# Fitting an antibody Fv to the small subunit of exodeoxyribonuclease 7

The site on the small subunit of bacterial exodeoxyribonuclease 7 posed a mixed chemical problem. Its helices presented leucines and isoleucines among glutamates, lysines and arginines, so a binder had to cover greasy surface while accommodating nearby charges. All structures and binding effects here were predicted, and none was an experimental finding.

Target: MTKKPQRYIDAINEIEQIITEIENNELDVDDLTEKIRRASELLKFCKTKLRATEEEIQKIISDFEEDS

Starting Fv: VH: EVQLVESGAEVKKPGASVKVSCKASGYTFDDYTMHWVRQAPGQRLEWMGWIIPFIGLKKYSQKFQDRVTITRDTSASTAYMELSSLRSEDTAIYYCARGGPIDDSDPYSIFFTYLDYWGQGTLVTVSS VL: QSALTQPASVSGSPGQSITISCTGTSSDFRYGGYVSWFQQHPGKAPKLMLYDVSKRPSGVSSRFSGSKSGNTASLTISGLQAEDEADYYCSSNPKISSYVFGGGTKLTVL

This is the structural model for those sequences.
Amino acid sequence: MTKKPQRYIDAINEIEQIITEIENNELDVDDLTEKIRRASELLKFCKTKLRATEEEIQKIISDFEEDS
Amino acid sequence: EVQLVESGAEVKKPGASVKVSCKASGYTFDDYTMHWVRQAPGQRLEWMGWIIPFIGLKKYSQKFQDRVTITRDTSASTAYMELSSLRSEDTAIYYCARGGPIDDSDPYSIFFTYLDYWGQGTLVTVSS
Amino acid sequence: QSALTQPASVSGSPGQSITISCTGTSSDFRYGGYVSWFQQHPGKAPKLMLYDVSKRPSGVSSRFSGSKSGNTASLTISGLQAEDEADYYCSSNPKISSYVFGGGTKLTVL
């Protein structure tokens, strides 16, 4: 199994590579299924990472406004 | 209610470019893919390309890849399709259509299903 | 990518059933059951009637049904009504996210 990514940009790059591989090759069902599952996992990681970062930024903005 | 509202009709000369907008409402724009499909008069539907809005990844059909650019503005819930170097055979109605959700429990749904909601279509006429 | 083959026209009387075929290559149907059907009235955008061969979106009448055998998909409309008169297109996904459409079938209700 490929390691879970720690960085948003690494996940996006891997998603692009997976989609490019699927588009450029005729994959059997097992290979296609594995690549689709990986792309879906990475998209969910990206969504979770982005939402967590937005919450952290919003908390910082709120803390700054309260201190002012 | 899901709605896709496209920009108004365009008349262009050969060699020009056109950019069609597609504003989404009634759902979370970033959570679904968006496709562009055109239909010349009396002809079949023709797929042009797609975008995953929340990450900005786009892919194009081989026929259009040299001339089409698909973009989005997530803060405006809007997708765009720009077609350059227009020819008379590019006269067609251009549709945006919503694709599959990116985080469905079925990982295939992002890639293979839907086109469940369509814009009203944008007529682009290319004449000298 | 090849185009899917549909009959140019079909006709039926109110209350009858009709079937529209959609034939492609094994490459057109490589990933199996990803066939959709669209209804298009004149001057209107296409409307999704069936996806995944036979599944109906919410709000689509059960008079519309679909099937697939080998490299031929079929749309069946039972209990024909005047408003069913339209163009019908099938689609498949020979590659991820890319769509290939049929040439369309004009349904006339006589």
């Amino acid at each position: 199994m490929t390691k879970k990514p720690q960085r948003y940009i690494d996940a996006i790059n891997e998603i692009e590579q997976i989609i490019t591989e699927i588009e450029n090759n005729e994959l059997d069902v097992d290979d296609l299924t594995e690549k689709i599952r990986r792309a879906s996992e990475l998209l969910k990681f990206c969504k979770t990472k982005l939402r967590a970062t937005e919450e952290e930024i919003q908390k910082i903005i709120s803390d700054f406004e309260e201190d002012s | 209610e899901v709605q896709l509202v496209e920009s108004g009709a365009e008349v262009k000369k050969p060699g020009a470019s056109v950019k069609v907008s597609c504003k989404a409402s009634g759902y979370t724009f970033d959570d679904y893919t968006m496709h562009w499909v055109r239909q010349a008069p009396g002809q079949r539907l023709e797929w042009m390309g797609w975008i995953i809005p929340f990450i900005g990844l786009k892919k194009y059909s081989q026929k259009f890849q040299d001339r089409v650019t698909i973009t989005r503005d997530t803060s405006a819930s809007t997708a765009y399709m720009e077609l350059s170097s227009l020819r008379s055979e590019d006269t067609a109605i251009y549709y945006c259509a919503r694709g599959g959700p990116i985080d469905d429990s079925d990982p295939y749904s992002i890639f293979f299903t839907y086109l469940d909601y369509w814009g009203q279509g944008t007529l682009v006429t290319v004449s000298s | 990518q090849s185009a899917l083959t549909q009959p140019a026209s079909v006709s039926g009387s109110p209350g009858q059933s009709i079937t529209i075929s959609c034939t492609g290559t094994s490459s057109d149907f490589r990933y199996g059951g990803y066939v959709s059907w669209f209804q298009q009235h004149p001057g209107k955008a296409p409307k999704l009637m069936l996806y995944d061969v036979s599944k109906r979106p919410s709000g689509v009448s059960s008079r519309f049904s679909g099937s697939k055998s080998g490299n031929t998909a079929s749309l069946t409309i039972s209990g024909l009504q005047a408003e069913d008169e339209a163009d019908y297109y099938c689609s498949s996904n020979p590659k991820i996210s890319s769509y290939v459409f049929g040439g369309g079938t004009k349904l006339t209700v006589l």

H: and L: mark the binder's heavy and light chains, each numbered sequentially, and unprefixed residues belong to the target. Each variant was built on and compared with the reference, the best design up to that point.

## H:I110→F/H:F111→W

This variant was expected to bind about as well as the starting design. In CDR-H3, H:F110 kept the isoleucine's contact with L43. H:W111 retained I19 and I36, reached A39 and L43, and hydrogen-bonded to S40. The extra contacts brought no net benefit, and neither mutation was kept.

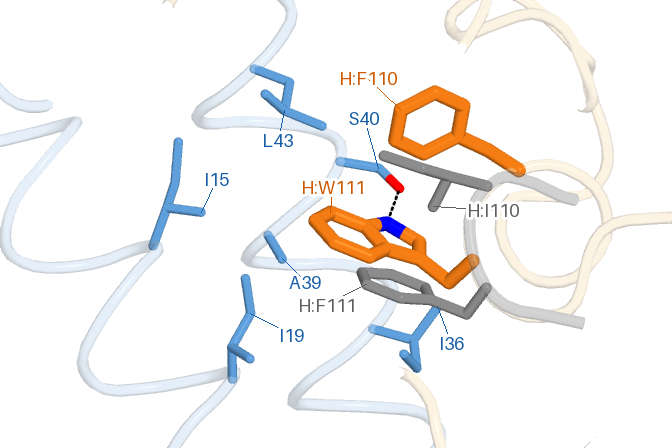
H:I110→F/H:F111→W near I19, I36, S40 and L43, with old side chains gray, new ones orange and target residues blue. Throughout, dashed lines are the polar contacts of just the one model drawn; the text counts only contacts that most of the models share.

## H:F111→Y/L:Y31→V

A weaker binder was predicted. H:Y111 held I36 but lost I19, perhaps because its hydroxyl suited that nonpolar surface poorly. In CDR-L1, the smaller L:V31 touched V29 instead of L32. Either could have been responsible, and the reference stood.

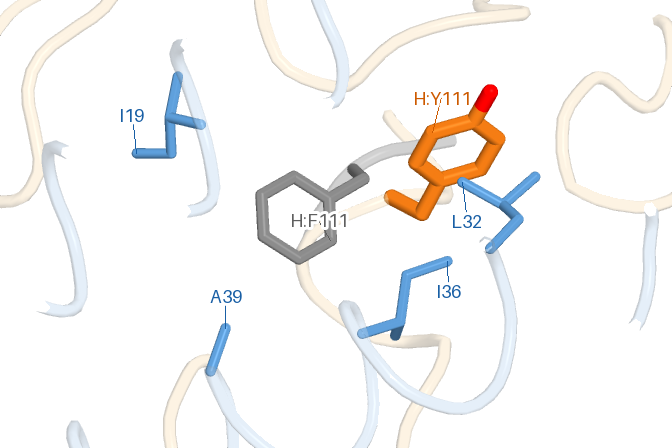
H:F111→Y beside I19, L32, I36 and A39.

## H:F112→P/L:I96→Y

Expected binding was essentially unchanged, so both mutations were dropped. Proline gave up the marginal contacts of H:F112 with L32 and I36, while L:Y96 in CDR-L3 left I22 to cover those same residues. One loop may have compensated for the other.

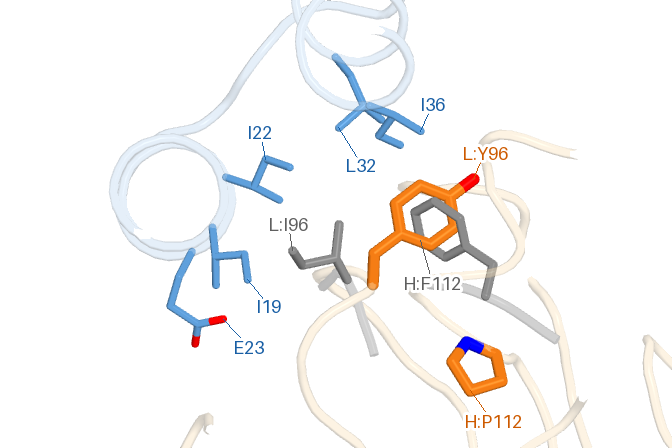
H:F112→P/L:I96→Y with I22, L32 and I36.

## H:I55→L/H:K59→I

This CDR-H2 pair was expected to be a weaker binder and was discarded. H:L55 kept I12 and L43 but exchanged I15 for Y8 and C46. H:I59 still met I19 but could not reproduce the lysine's hydrogen bond to T20 or salt bridge with E23, a plausible cost.

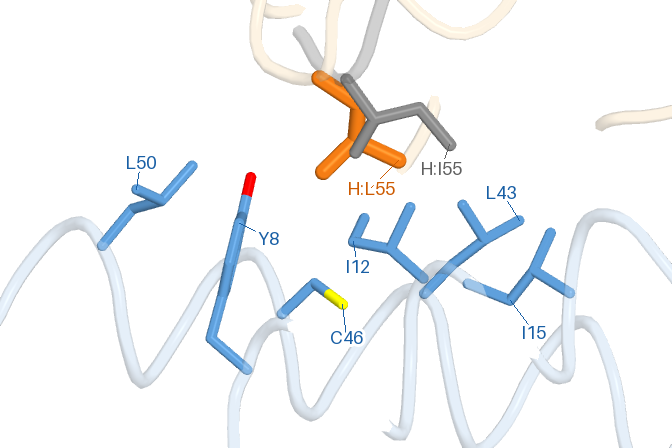
H:I55→L among Y8, I12, I15, L43 and C46.

## H:D104→S/L:N93→Q

The variant was expected to be a stronger binder and became the reference. Direct contacts did not explain this: H:104 only grazed K44 before and after, and L:93 had no stable partner. Elsewhere, H:K59 gained a salt bridge with E16, while H:Y108 and L:K95 formed hydrogen bonds to the backbones of T33 and E23, respectively. The loops may have settled differently.

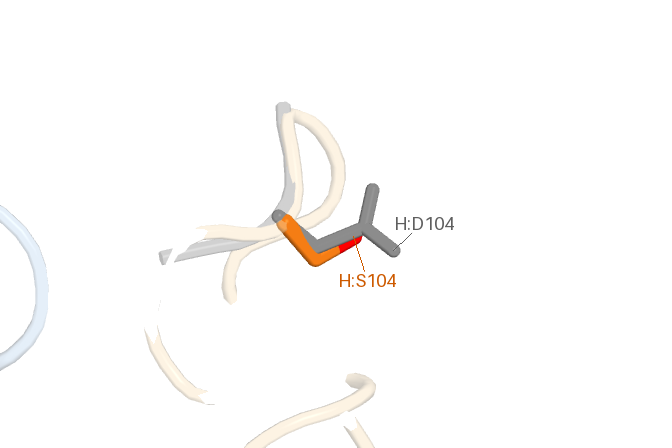
H:D104→S, with no target residue near enough to draw.

## H:P107→T/L:S97→N

Predicted binding weakened, and the pair was not retained. H:P107 had rested against I36, R37 and S40; threonine kept R37 and made a backbone hydrogen bond to S40, but lost I36. L:N97 still hydrogen-bonded to E23, though without the serine's backbone bond. Losing proline's rigidity may also have mattered.

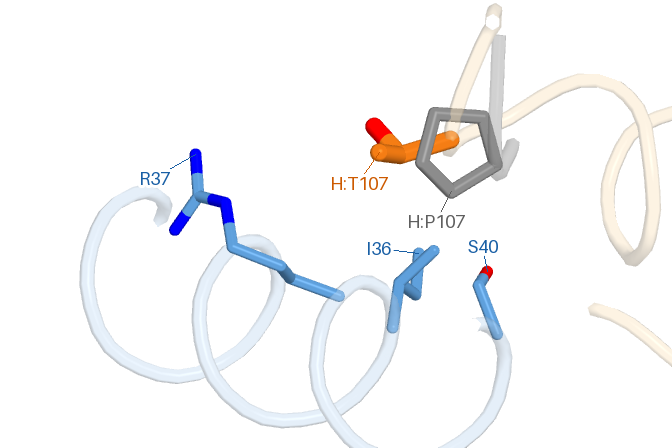
H:P107→T next to I36, R37 and S40.

## H:S104→A/H:F112→Y

A much weaker binder was expected, leaving the reference in place. H:A104, like serine, only skimmed the target. H:Y112 lost the phenylalanine's contact with I36, and the bridge from H:K59 to E16 disappeared. These modest changes did not fully explain so large a drop.

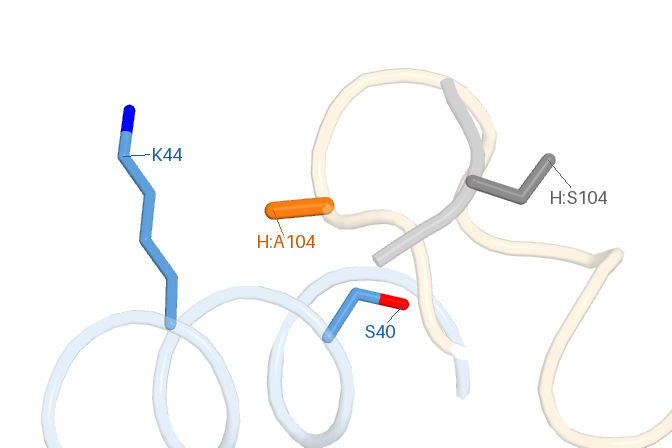
H:S104→A near S40 and K44, with the old binder overlaid on the new pose.

## H:F54→V/H:F111→W

These mutations gave what was expected to be a stronger binder, and both were carried forward. In CDR-H2, H:V54 kept K47 but released C46 and L50. H:W111 added L43 to the phenylalanine's I19, I36 and A39, and hydrogen-bonded to S40, as an indole NH can and a phenyl ring cannot. H:D31 also gained a salt bridge with R51. Tryptophan had brought no net gain alongside H:I110→F, so it could not be given sole credit.

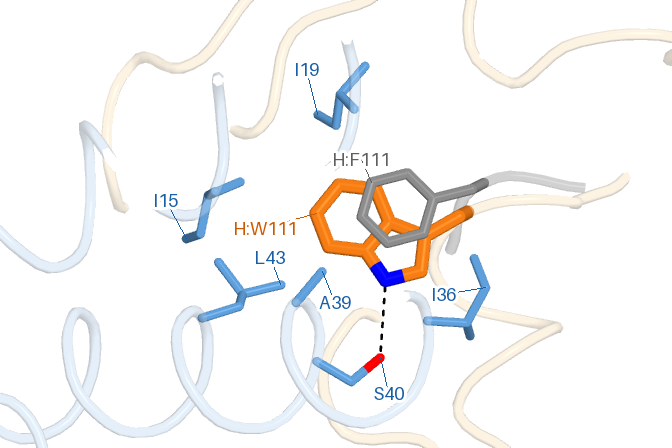
H:F111→W amid I19, I36, A39, S40 and L43.

## H:Y108→A/L:Y99→F

Expected binding stayed about level, and the reference was unchanged. H:A108 retained I36 but lost the tyrosine's contacts with L32 and T33, hydrogen bonds included. L:99 had no stable contact in either form. H:F112 picked up L32 and H:D30 paired with R51, possibly offsetting the loss.

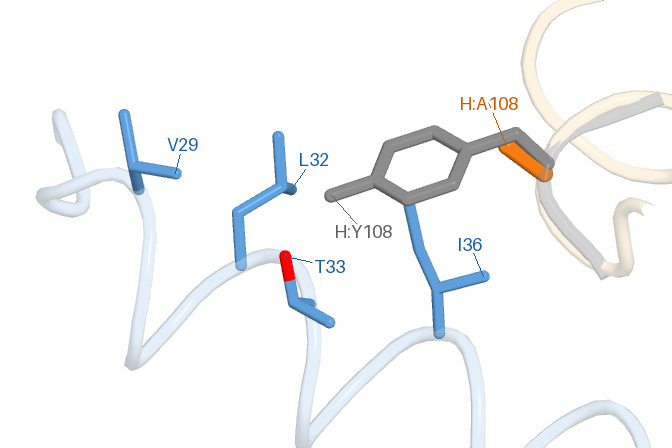
H:Y108→A facing L32, T33 and I36.

## H:W111→F/L:Y31→I

This variant was predicted to be a comparable binder and was not adopted. H:F111 gave up L43 and the S40 hydrogen bond but kept I19, I36 and A39. L:I31 covered L32 as tyrosine had. Much of the nonpolar contact survived, which suggested that tryptophan was dispensable here.

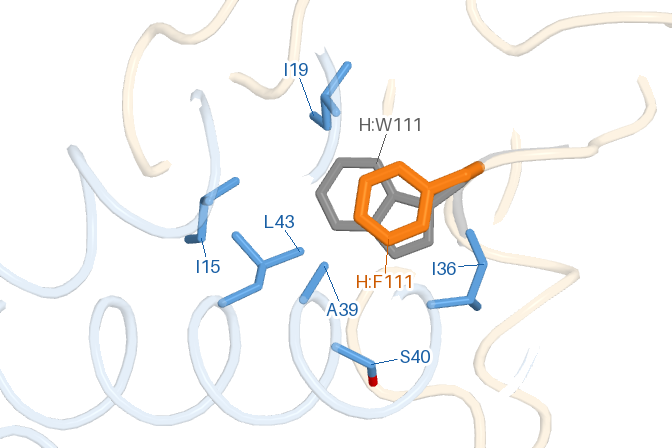
H:W111→F with I19, I36, A39, S40 and L43.

## H:T33→S/L:R30→G

A stronger binder was expected, and this became the reference. H:33 in CDR-H1 had no stable contact either way, while glycine in CDR-L1 removed the salt bridge from L:R30 to E26. L:K95 shifted its hydrogen bonding from the backbone of E23 to those of I22 and N25. The smaller residues may have let the loops reseat, though their effects were not separated.

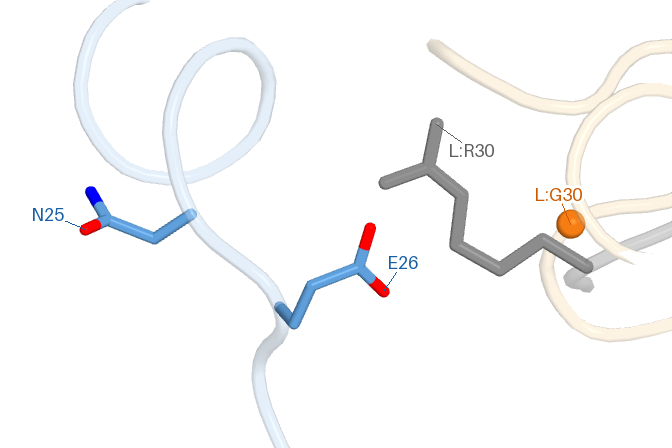
L:R30→G near N25 and E26.

## H:D103→E/L:Y31→W

The prediction was for a far weaker binder, and neither mutation was kept. H:E103 preserved the K47 salt bridge and added contact with K44 and K47. L:W31 moved to I36, abandoning L32 and the tyrosine's hydrogen bond to the L27 backbone. The bonds from H:K59 to E16 and H:P107 to S40 also vanished, suggesting that the larger side chains disturbed the wider fit.

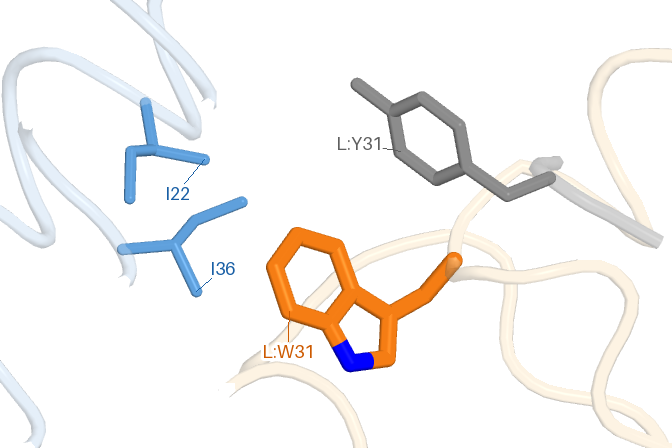
L:Y31→W near I22 and I36, with the old binder overlaid on the new pose.

## H:V54→F/H:Y108→N

This pair was expected to be a weaker binder and was set aside. H:F54 regained C46 and L50, but H:N108 lost L32 and T33 and only brushed I36. Since alanine had been tolerated at H:108, losing the ring was an incomplete explanation; the polar amide or the restored phenylalanine may have contributed.

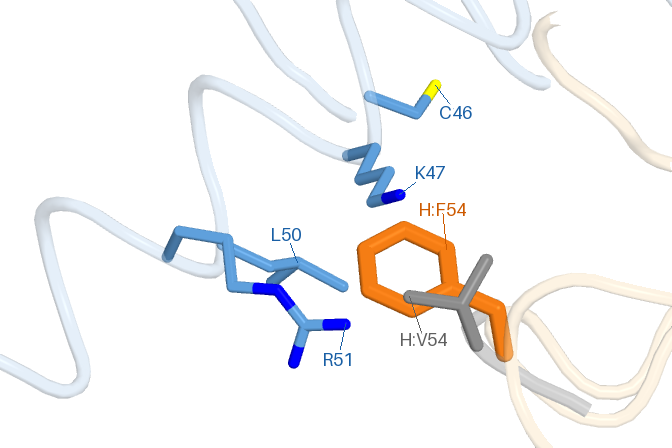
H:V54→F beside C46, K47 and L50.

## H:W111→F/L:S97→G

Expected binding fell sharply, so the reference remained. H:F111 kept the nonpolar contacts but lost the S40 hydrogen bond. L:G97 lost its backbone bond to E23, and H:K59 left E16 and I19 for E23. The earlier tolerance of H:W111→F cast suspicion on glycine loosening CDR-L3, without proving it.

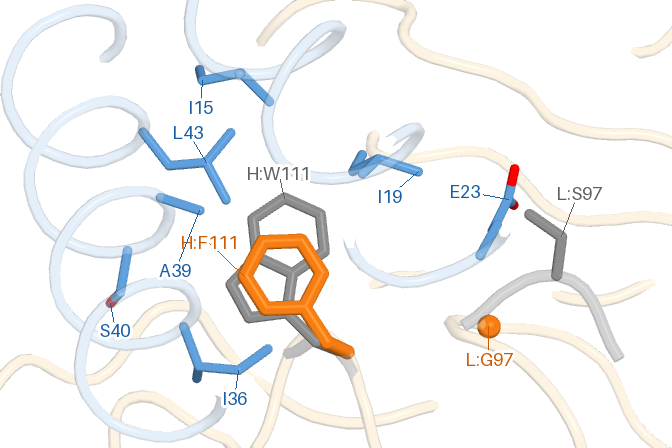
H:W111→F/L:S97→G with I19, E23, I36, S40 and L43.

## H:P107→D/H:Y108→F

The variant was expected to be a much weaker binder and was discarded. Its position on the target was too uncertain to assign new contacts. Aspartate put a charge where proline had met I36, and phenylalanine lacked the hydroxyl available for bonding to T33, but any structural explanation remained speculative.

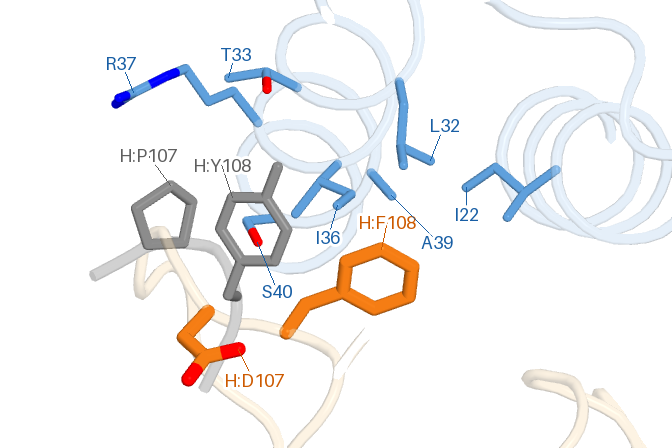
H:P107→D/H:Y108→F near T33, I36, R37 and S40.

## H:K59→N/H:Y108→I

A far weaker binder was predicted here too, and the pair was dropped. Shorter and uncharged, H:N59 lost the E16 salt bridge and scarcely reached I19. H:I108 kept only I36, as alanine had, which made the lost lysine a plausible contributor, although isoleucine's branching could also have strained the loop.

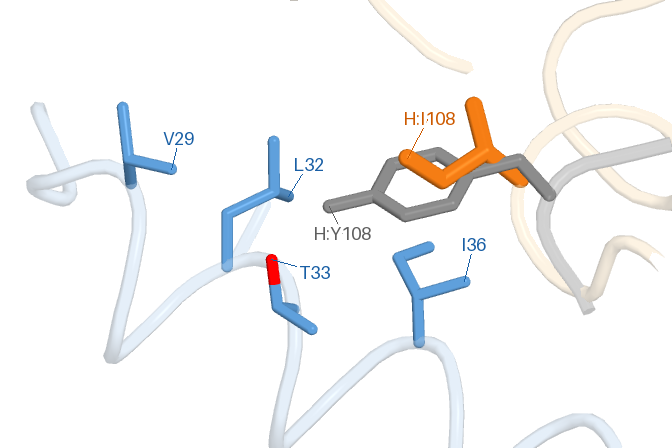
H:Y108→I facing L32, T33 and I36.

## The final design and what the target asked for

The best design carried H:T33→S/H:F54→V/H:D104→S/H:F111→W/L:R30→G/L:N93→Q. It was expected to be a far stronger binder than the start, with a confidently modelled interface.

Final Fv: VH: EVQLVESGAEVKKPGASVKVSCKASGYTFDDYSMHWVRQAPGQRLEWMGWIIPVIGLKKYSQKFQDRVTITRDTSASTAYMELSSLRSEDTAIYYCARGGPIDSSDPYSIWFTYLDYWGQGTLVTVSS VL: QSALTQPASVSGSPGQSITISCTGTSSDFGYGGYVSWFQQHPGKAPKLMLYDVSKRPSGVSSRFSGSKSGNTASLTISGLQAEDEADYYCSSQPKISSYVFGGGTKLTVL

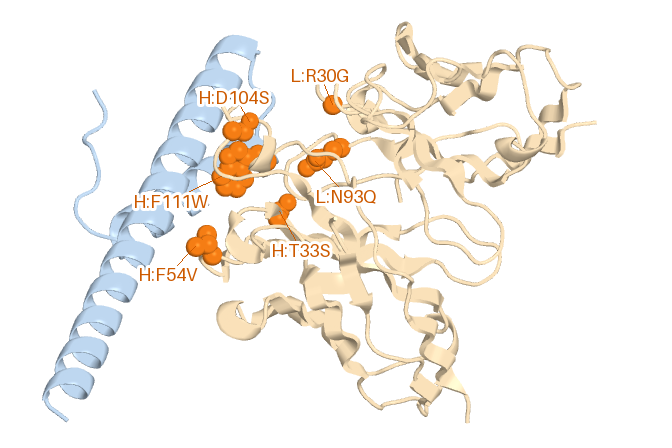
The final complex, with the target pale blue, the binder pale orange and side chains differing from the start as orange spheres.

The predictions favored a nonpolar center: tryptophan or phenylalanine at H:111 against I19, I36 and A39, isoleucines at H:52, H:55, H:102 and H:110 around L43, and H:P107 and H:F112 over I36. Valine sufficed at H:54. H:Y108 and L:Y31 covered L32 and added hydrogen bonds, although alanine and isoleucine, respectively, were tolerated in particular pairings.

Around that center, they favored lysine at H:59 opposite E16, aspartates at H:31 and H:103 opposite K47, and hydrogen bonds from L:K95, L:I96 and L:S97 to the stretch from I22 to N25. The salt bridge to E26 was expendable.

Replacements for H:K59, H:P107 or L:S97, tyrosine at H:111 or H:112, and joint enlargement of H:103 and L:31 appeared only in variants predicted to be weaker. Because mutations always came in pairs, these were cautions rather than isolated effects. Overall, the predictions favored preserving the nonpolar center and its polar anchors over simply adding contacts.